Minibinder design review: a CASTOR ACT domain-containing protein

The target is a CASTOR ACT domain-containing protein from the yeast family Sporidiobolaceae, and the sequence used may be a single domain of it. The site comprises an exposed strand edge, the helix beside it and the surrounding loops. All structures and binding outcomes here are computed predictions, with no measurements behind them.

Target sequence: MATLDLSNPALELSFLPTQLSVIQLAPSRAIPPKLVEAVTSAGPDDFVSITRCPDEISVILATTLLDELYPPTAKEQPVESLGPWVAVKVKGPMDLSLTGILHELSRPLKTASVPIFASSTWNTDYVLIEERHKGAGRAALEEAGWKFAA

Starting binder, 71 residues: MKKYDWKLEIEVRRDEDGNFIATFRLRFYEKGSRKPVYSYTERVSSDDLEEFLRRVERAEKRLKRRIEAFQ

Predicted structure:
Amino acid sequence: MATLDLSNPALELSFLPTQLSVIQLAPSRAIPPKLVEAVTSAGPDDFVSITRCPDEISVILATTLLDELYPPTAKEQPVESLGPWVAVKVKGPMDLSLTGILHELSRPLKTASVPIFASSTWNTDYVLIEERHKGAGRAALEEAGWKFAA
Amino acid sequence: MKKYDWKLEIEVRRDEDGNFIATFRLRFYEKGSRKPVYSYTERVSSDDLEEFLRRVERAEKRLKRRIEAFQ
Repeated sequence: MATLDLSNPALELSFLPTQLSVIQLAPSRAIPPKLVEAVTSAGPDDFVSITRCPDEISVILATTLLDELYPPTAKEQPVESLGPWVAVKVKGPMDLSLTGILHELSRPLKTASVPIFASSTWNTDYVLIEERHKGAGRAALEEAGWKFAA
Repeated sequence: MKKYDWKLEIEVRRDEDGNFIATFRLRFYEKGSRKPVYSYTERVSSDDLEEFLRRVERAEKRLKRRIEAFQ
């Protein structure tokens, strides 16, 4: 079984304050400038994460920013939108692989039937939990021995 | 034709000093592999939004050329 030492201060968890959405956009030649510009209101713990490959663009961004950029009345809409989510951040710095941390986080959440979305970018160390399950997710993680920042 | 899959990951943040920061990670994979055969990371920043957007655009053009050349 996995034997992470959950007393390690680097494994301390926190919820980021910003609700997040995950969207899929149609592929394009360039990153939409409005996504990059949207970072102007971001705090030091906020981000816009964009993953691009030949067939898609995937974006993690604040839900309020999604509503601003793609209101229901807009002519263009994301291909798909998932959320709202809250992010569980691991404090770090980590010598552990992101896959190992995601595995250990996902197990108590799966047992408690809390859906997750995990980002695998090298610059992102978050697990996303549906907003409505935030409390159950916290409780499940604490029961399994994880510690949250005050 | 194309030997490799590729993925370009971009994270855009604003730091504590108000600088705009974009970190680009370009990875190439053999078909069916999850282990990259080549990885390239580049970072651009500026405290001016218009200059930042120009640097992001230039970085994306450089990375497009790398994608084409790697194939």

The binder has three strands and a helix. Its first strand pairs with the target's edge through backbone hydrogen bonds, joining binder Leu8, Ile10 and Val12 to target Arg52, Ile50 and Val48, respectively. Its helix lies against the target's Ile31, Val36, Glu37 and Thr40. All mutations are in the binder, and each design is built from, and compared with, the best design so far.

The K7R+V12L variant is predicted to bind far better and becomes the best design so far. Leu12 keeps the backbone bond and the contact with target Val39, and also reaches target Val36 and Val48, so it plausibly fills the hydrophobic space between helix and strand more fully. Arg7 adds the target's Trp122 to an existing contact with Thr51. Elsewhere, binder Ile10 gains target Ile50, while binder Glu60 loses a salt bridge to target Arg52. The credit cannot be divided between the two mutations.

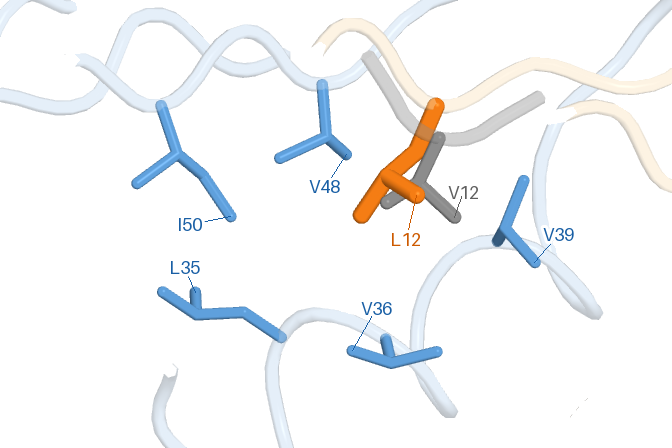
V12L beside target Val36, Val39 and Val48, with the old side chain in gray, the new one in orange and target residues in blue. Only one of the repeated predictions is pictured each time, with dashes for its possible hydrogen bonds; the text counts only contacts that most of the models share.

With R34H+E60T, predicted affinity worsens sharply, and the binder has no reliable placement. Binder Arg34 is a loop residue without a lasting target contact, whereas Glu60 rests on the target's Ala30 and Ile31 and hydrogen bonds to the Ile31 backbone. Threonine is probably too short to make that bond, although the pair does not isolate it.

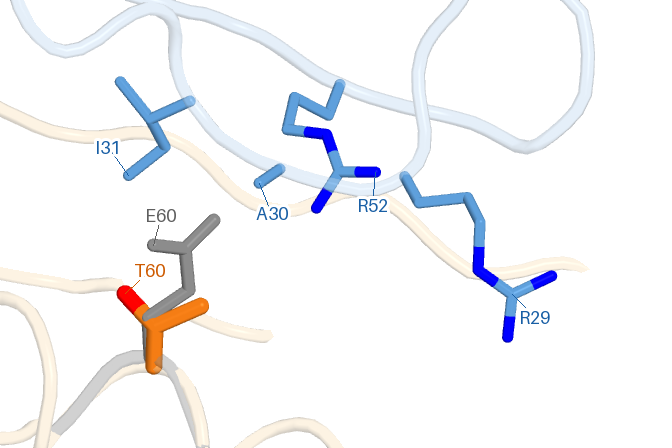
E60T overlaid on the earlier pose, near target Ala30, Ile31 and Arg52.

The effect of R7E+E60Y on modelled target engagement is a large reduction, again leaving the pose uncertain. The pair reverses the charge of a side chain lying on target Thr51 and Trp122, and puts a bulky ring in place of the carboxylate that bonds to target Ile31. Either could be responsible.

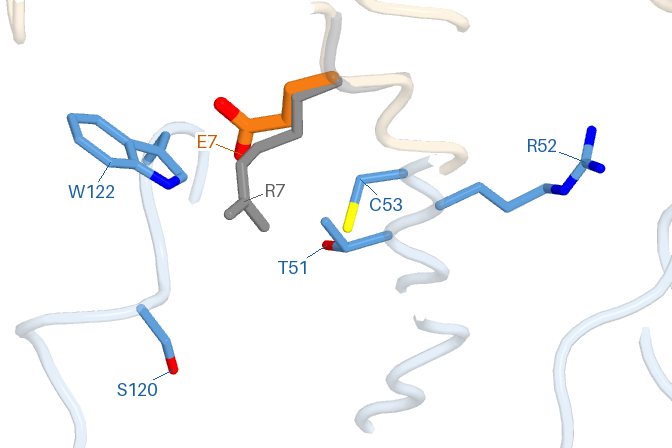
R7E overlaid on the earlier pose, near target Thr51 and Trp122.

The predicted grip of the E60A variant loosens greatly, and no dependable pose emerges. This single mutation shows that binder Glu60 matters in its own right. Alanine suits a helix, so the likely cause is the loss of the hydrogen bond and packing at the target's Ala30 and Ile31.

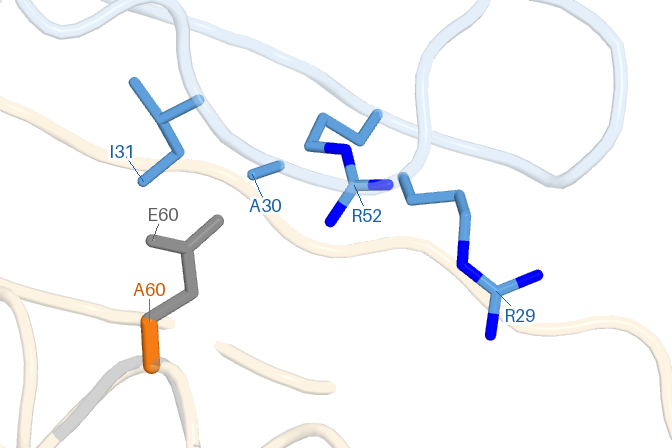
E60A overlaid on the earlier pose, near target Ala30 and Ile31.

The L8F variant is expected to bind far worse and is dropped. Phe8 makes the same backbone bond and packing contact with target Arg52 as leucine does, but binder Ile10 loses its contact with target Ile50. The larger ring may disturb how the strand seats, though the contacts explain little of so large a decline.

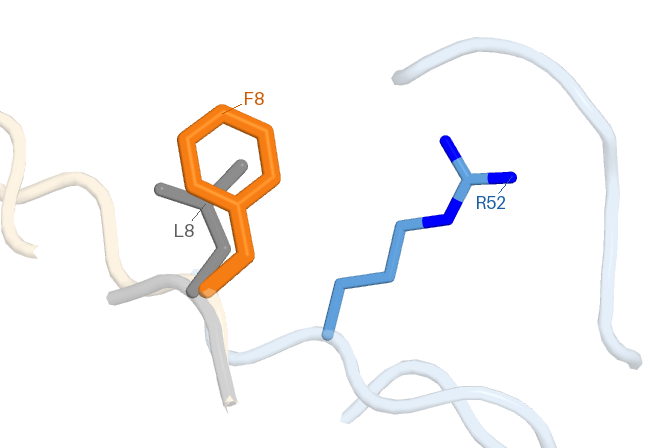
L8F beside target Arg52.

For E11K, predicted affinity is maintained, and the best design so far stands. Binder Glu11 sits near the like charge of target Asp125; lysine removes that pairing and lies against target Phe47. Binder Ile10 again loses target Ile50, which may offset any benefit, and which shows that this loss need not be costly.

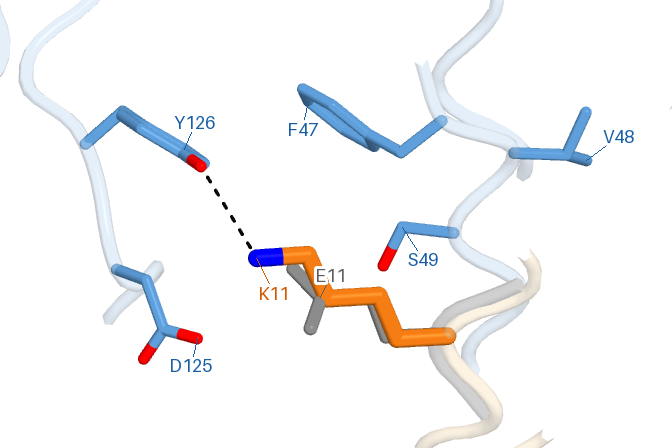
E11K near target Phe47 and Asp125.

R25V leaves modelled engagement comparable and is not kept. Arg25, on the binder's second strand, hydrogen bonds to target Asn123, while valine only grazes target Trp122. That peripheral bond appears dispensable.

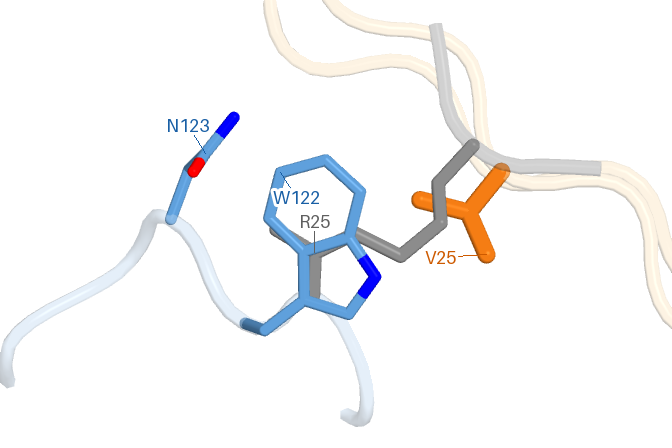
R25V near target Trp122 and Asn123.

With I10L+L12W+F20K+E60W, the computed grip loosens greatly and the binder finds no convincing position. Binder Ile10, Leu12 and Phe20 together cover the target's Ile31, Val36, Val39, Thr40, Val48 and Ile50. Tryptophan may crowd this largely hydrophobic patch, and lysine brings a charge to it. Since Glu60 also goes, no one mutation can be blamed.

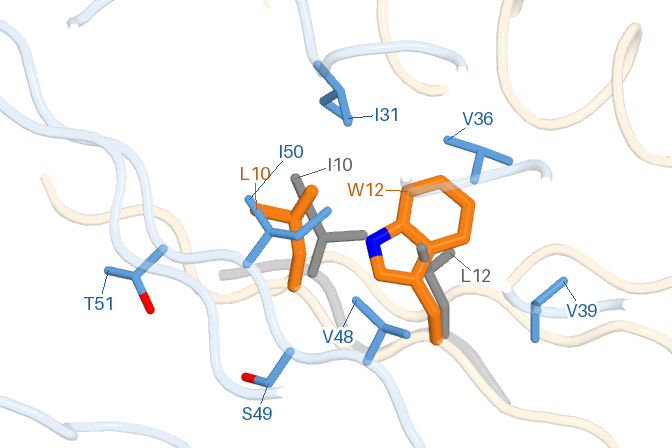
L12W and I10L overlaid on the earlier pose, among target Ile31, Val36, Val39, Val48 and Ile50.

The E9I+R13Q+R27N+E60Y variant is predicted to bind far worse, with no trustworthy pose. Before mutation, binder Glu9 lies on target Trp122, binder Arg13 contacts target Phe47 and hydrogen bonds to Tyr126, and binder Arg27 has no persistent contact. Losing Glu60 could account for the result, so it says little about the other three positions.

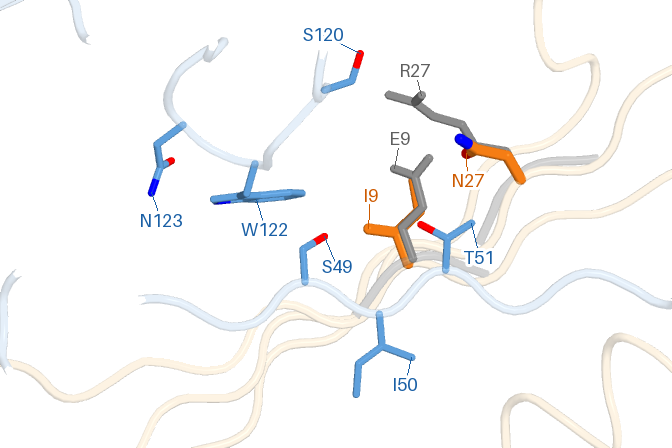
E9I and R27N near target Ser49, Thr51 and Trp122.

With E9N, predicted affinity improves, making this the best design so far. Binder Asn9 gives up glutamate's packing on target Trp122 and forms hydrogen bonds to the target's Ser49 and Thr51 and to the backbone of Ile50. A short, neutral amide can both donate and accept hydrogen bonds, which probably suits this hydroxyl-bearing face of the strand.

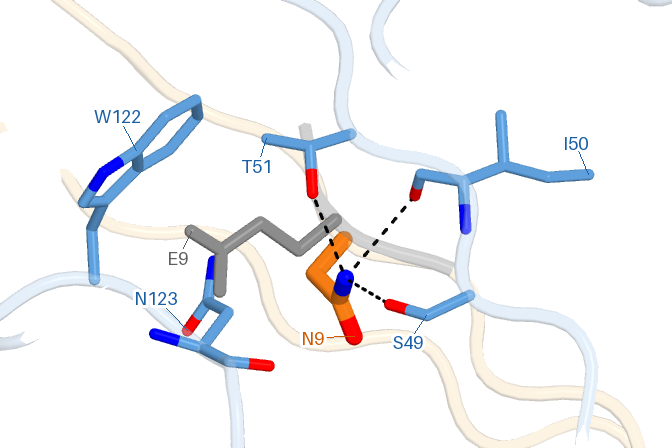
E9N beside target Ser49, Ile50 and Thr51.

W6I+L12R greatly reduces modelled engagement and leaves the placement unresolved. Binder Trp6 covers the target's Arg52, Cys53 and Pro54, and isoleucine offers much less surface. Arginine at binder position 12 would put a charge among three target valines. Both are plausible liabilities, and this design does not separate them.

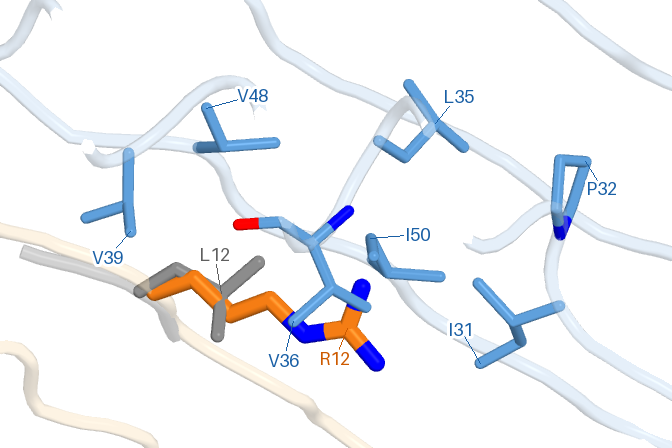
L12R overlaid on the earlier pose, among target Val36, Val39 and Val48.

The predicted grip of the E11L variant neither tightens nor loosens, so it is set aside. Binder Glu11 now only brushes the target's Phe47, Val48 and Ser49, while leucine settles against Phe47 and Ser49. With acidic, basic and hydrophobic residues all tolerated, this position seems permissive.

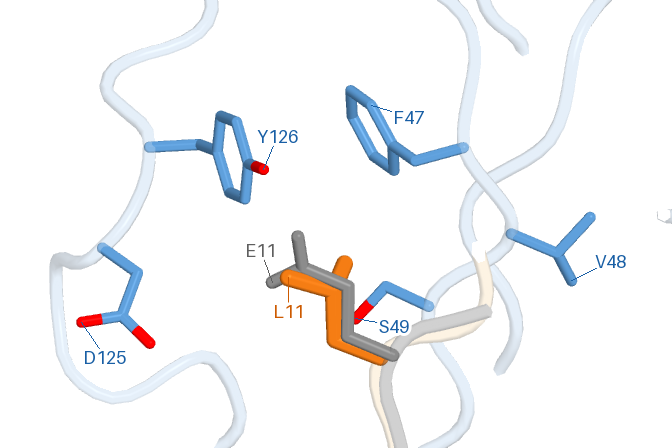
E11L near target Phe47, Val48 and Ser49.

The Y40K variant brings no predicted gain or loss and is not retained. Binder position 40 lies on the third strand, where neither tyrosine nor lysine holds a contact with the target.

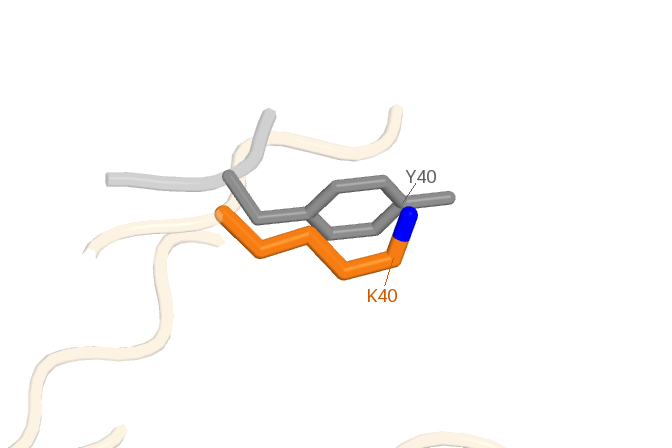
Y40K, with no target residue close enough to draw.

For L49I, expected affinity is maintained, and the best design so far is unchanged. Both side chains reach from the binder's helix to target Thr40, a contact that apparently accepts either branching pattern.

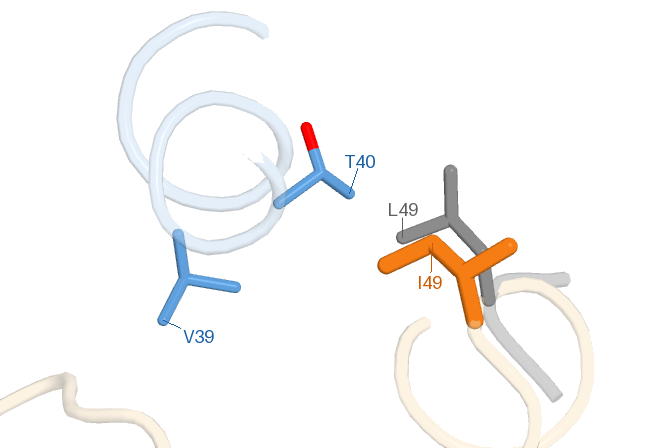
L49I beside target Val39 and Thr40.

R7E+E60Y, applied now to the design carrying Asn9, again reduces modelled engagement by a wide margin. This time the contacts can be read: binder Glu7 lies on target Thr51 and Cys53, and binder Tyr60 on target Ile31 and Arg52. The residues they replace, Arg7 and Glu60, only skim target Arg52 and Ile31, respectively, in this background. The added packing brings no benefit, and the contacts do not explain the decline.

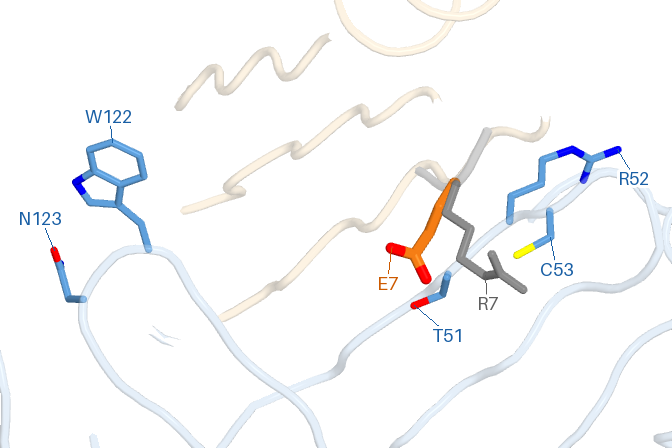
R7E near target Thr51, Arg52 and Cys53.

With R14M+L53V, the computed grip stays about the same, and neither mutation is carried forward. Binder Arg14 hydrogen bonds to the backbone of target Thr40, whereas Met14 rests on target Ala42 and makes a backbone bond to it. The shorter binder Val53 keeps only a light touch on target Val36 and Glu37. A gain and a loss may cancel, or both may be minor.

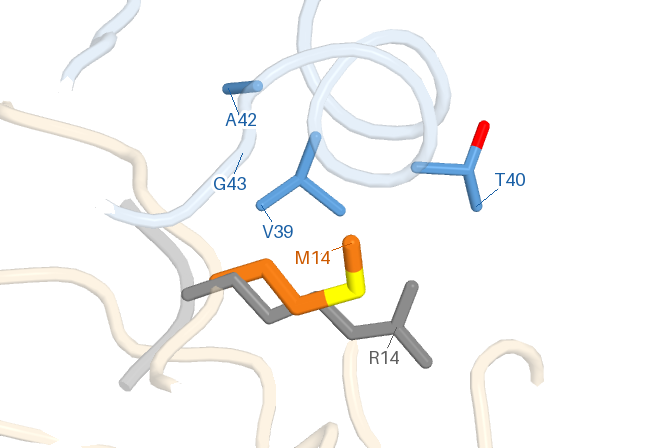
R14M near target Thr40 and Ala42.

The E11L+L49I+K61E+K64L variant is predicted to bind better and is kept. Binder Leu11 contacts the target's Phe47, Ser49 and Trp122, and binder Ile49 stays on target Thr40, while binder Leu12 loses target Val39. On the binder's helix, position 61 has no lasting contact with either side chain, and Leu64 lightly meets target Arg29 and Arg52, where lysine had no stable contact. E11L and L49I are each neutral alone, which points to the lysine replacements or to a combined effect. Removing positive charge near two target arginines is a reasonable but untested explanation.

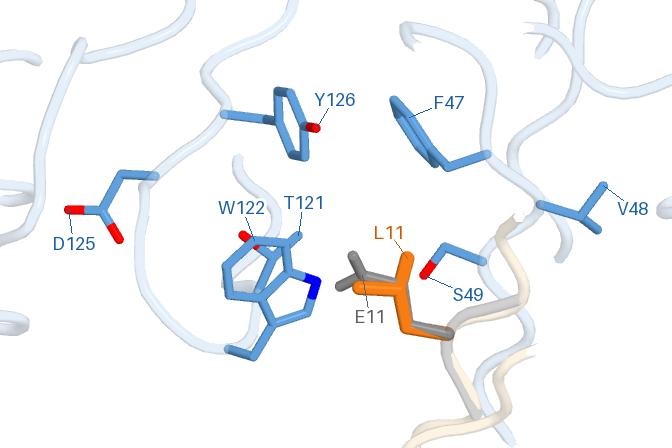
E11L near target Phe47, Ser49 and Trp122.

This last design is the best overall. It carries K7R+E9N+E11L+V12L+L49I+K61E+K64L, is predicted to bind far better than the starting binder, and has a confidently modelled interface.

Final sequence: MKKYDWRLNILLRRDEDGNFIATFRLRFYEKGSRKPVYSYTERVSSDDIEEFLRRVERAEERLLRRIEAFQ

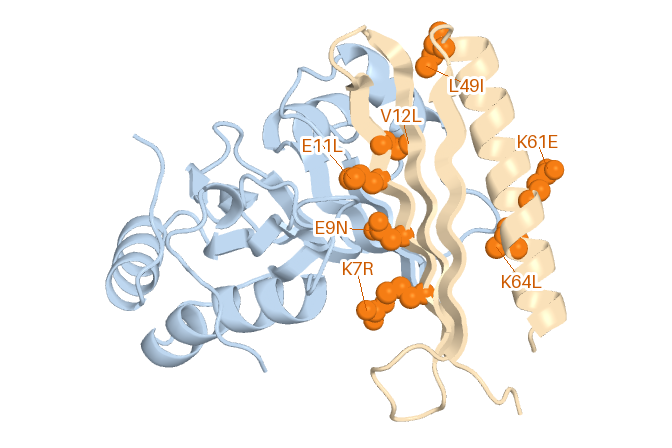
The whole final complex, with the target in pale blue, the binder in pale orange and the side chains that differ from the start as orange spheres.

The predictions favor a binder that pairs its first strand with the target's edge from Val48 to Arg52 and matches the chemistry on each face. Toward the target's Ile31, Val36 and Val48, they favor medium aliphatic side chains, Ile10 and Leu12. Binder Phe20, Ile49, Phe52, Leu53 and Val56 extend that hydrophobic cover over the target's helix. Toward the target's Ser49 and Thr51, they favor a small hydrogen-bonding amide, Asn9. Binder Trp6 covers the end of the target's strand, although its contribution is never tested alone.

They also favor glutamate at binder position 60, which in the final complex hydrogen bonds to the backbone of target Ile31 and forms a salt bridge with target Arg52. Every design that replaces it is predicted to bind far worse. Phenylalanine at binder position 8 is likewise disfavored, as, on weaker evidence from combined mutations, are very bulky or charged residues at position 12 and a charge at position 20. Binder positions 11, 25, 40 and 49 tolerate the substitutions tried, and shedding the lysines at 61 and 64 is favored as part of a combination.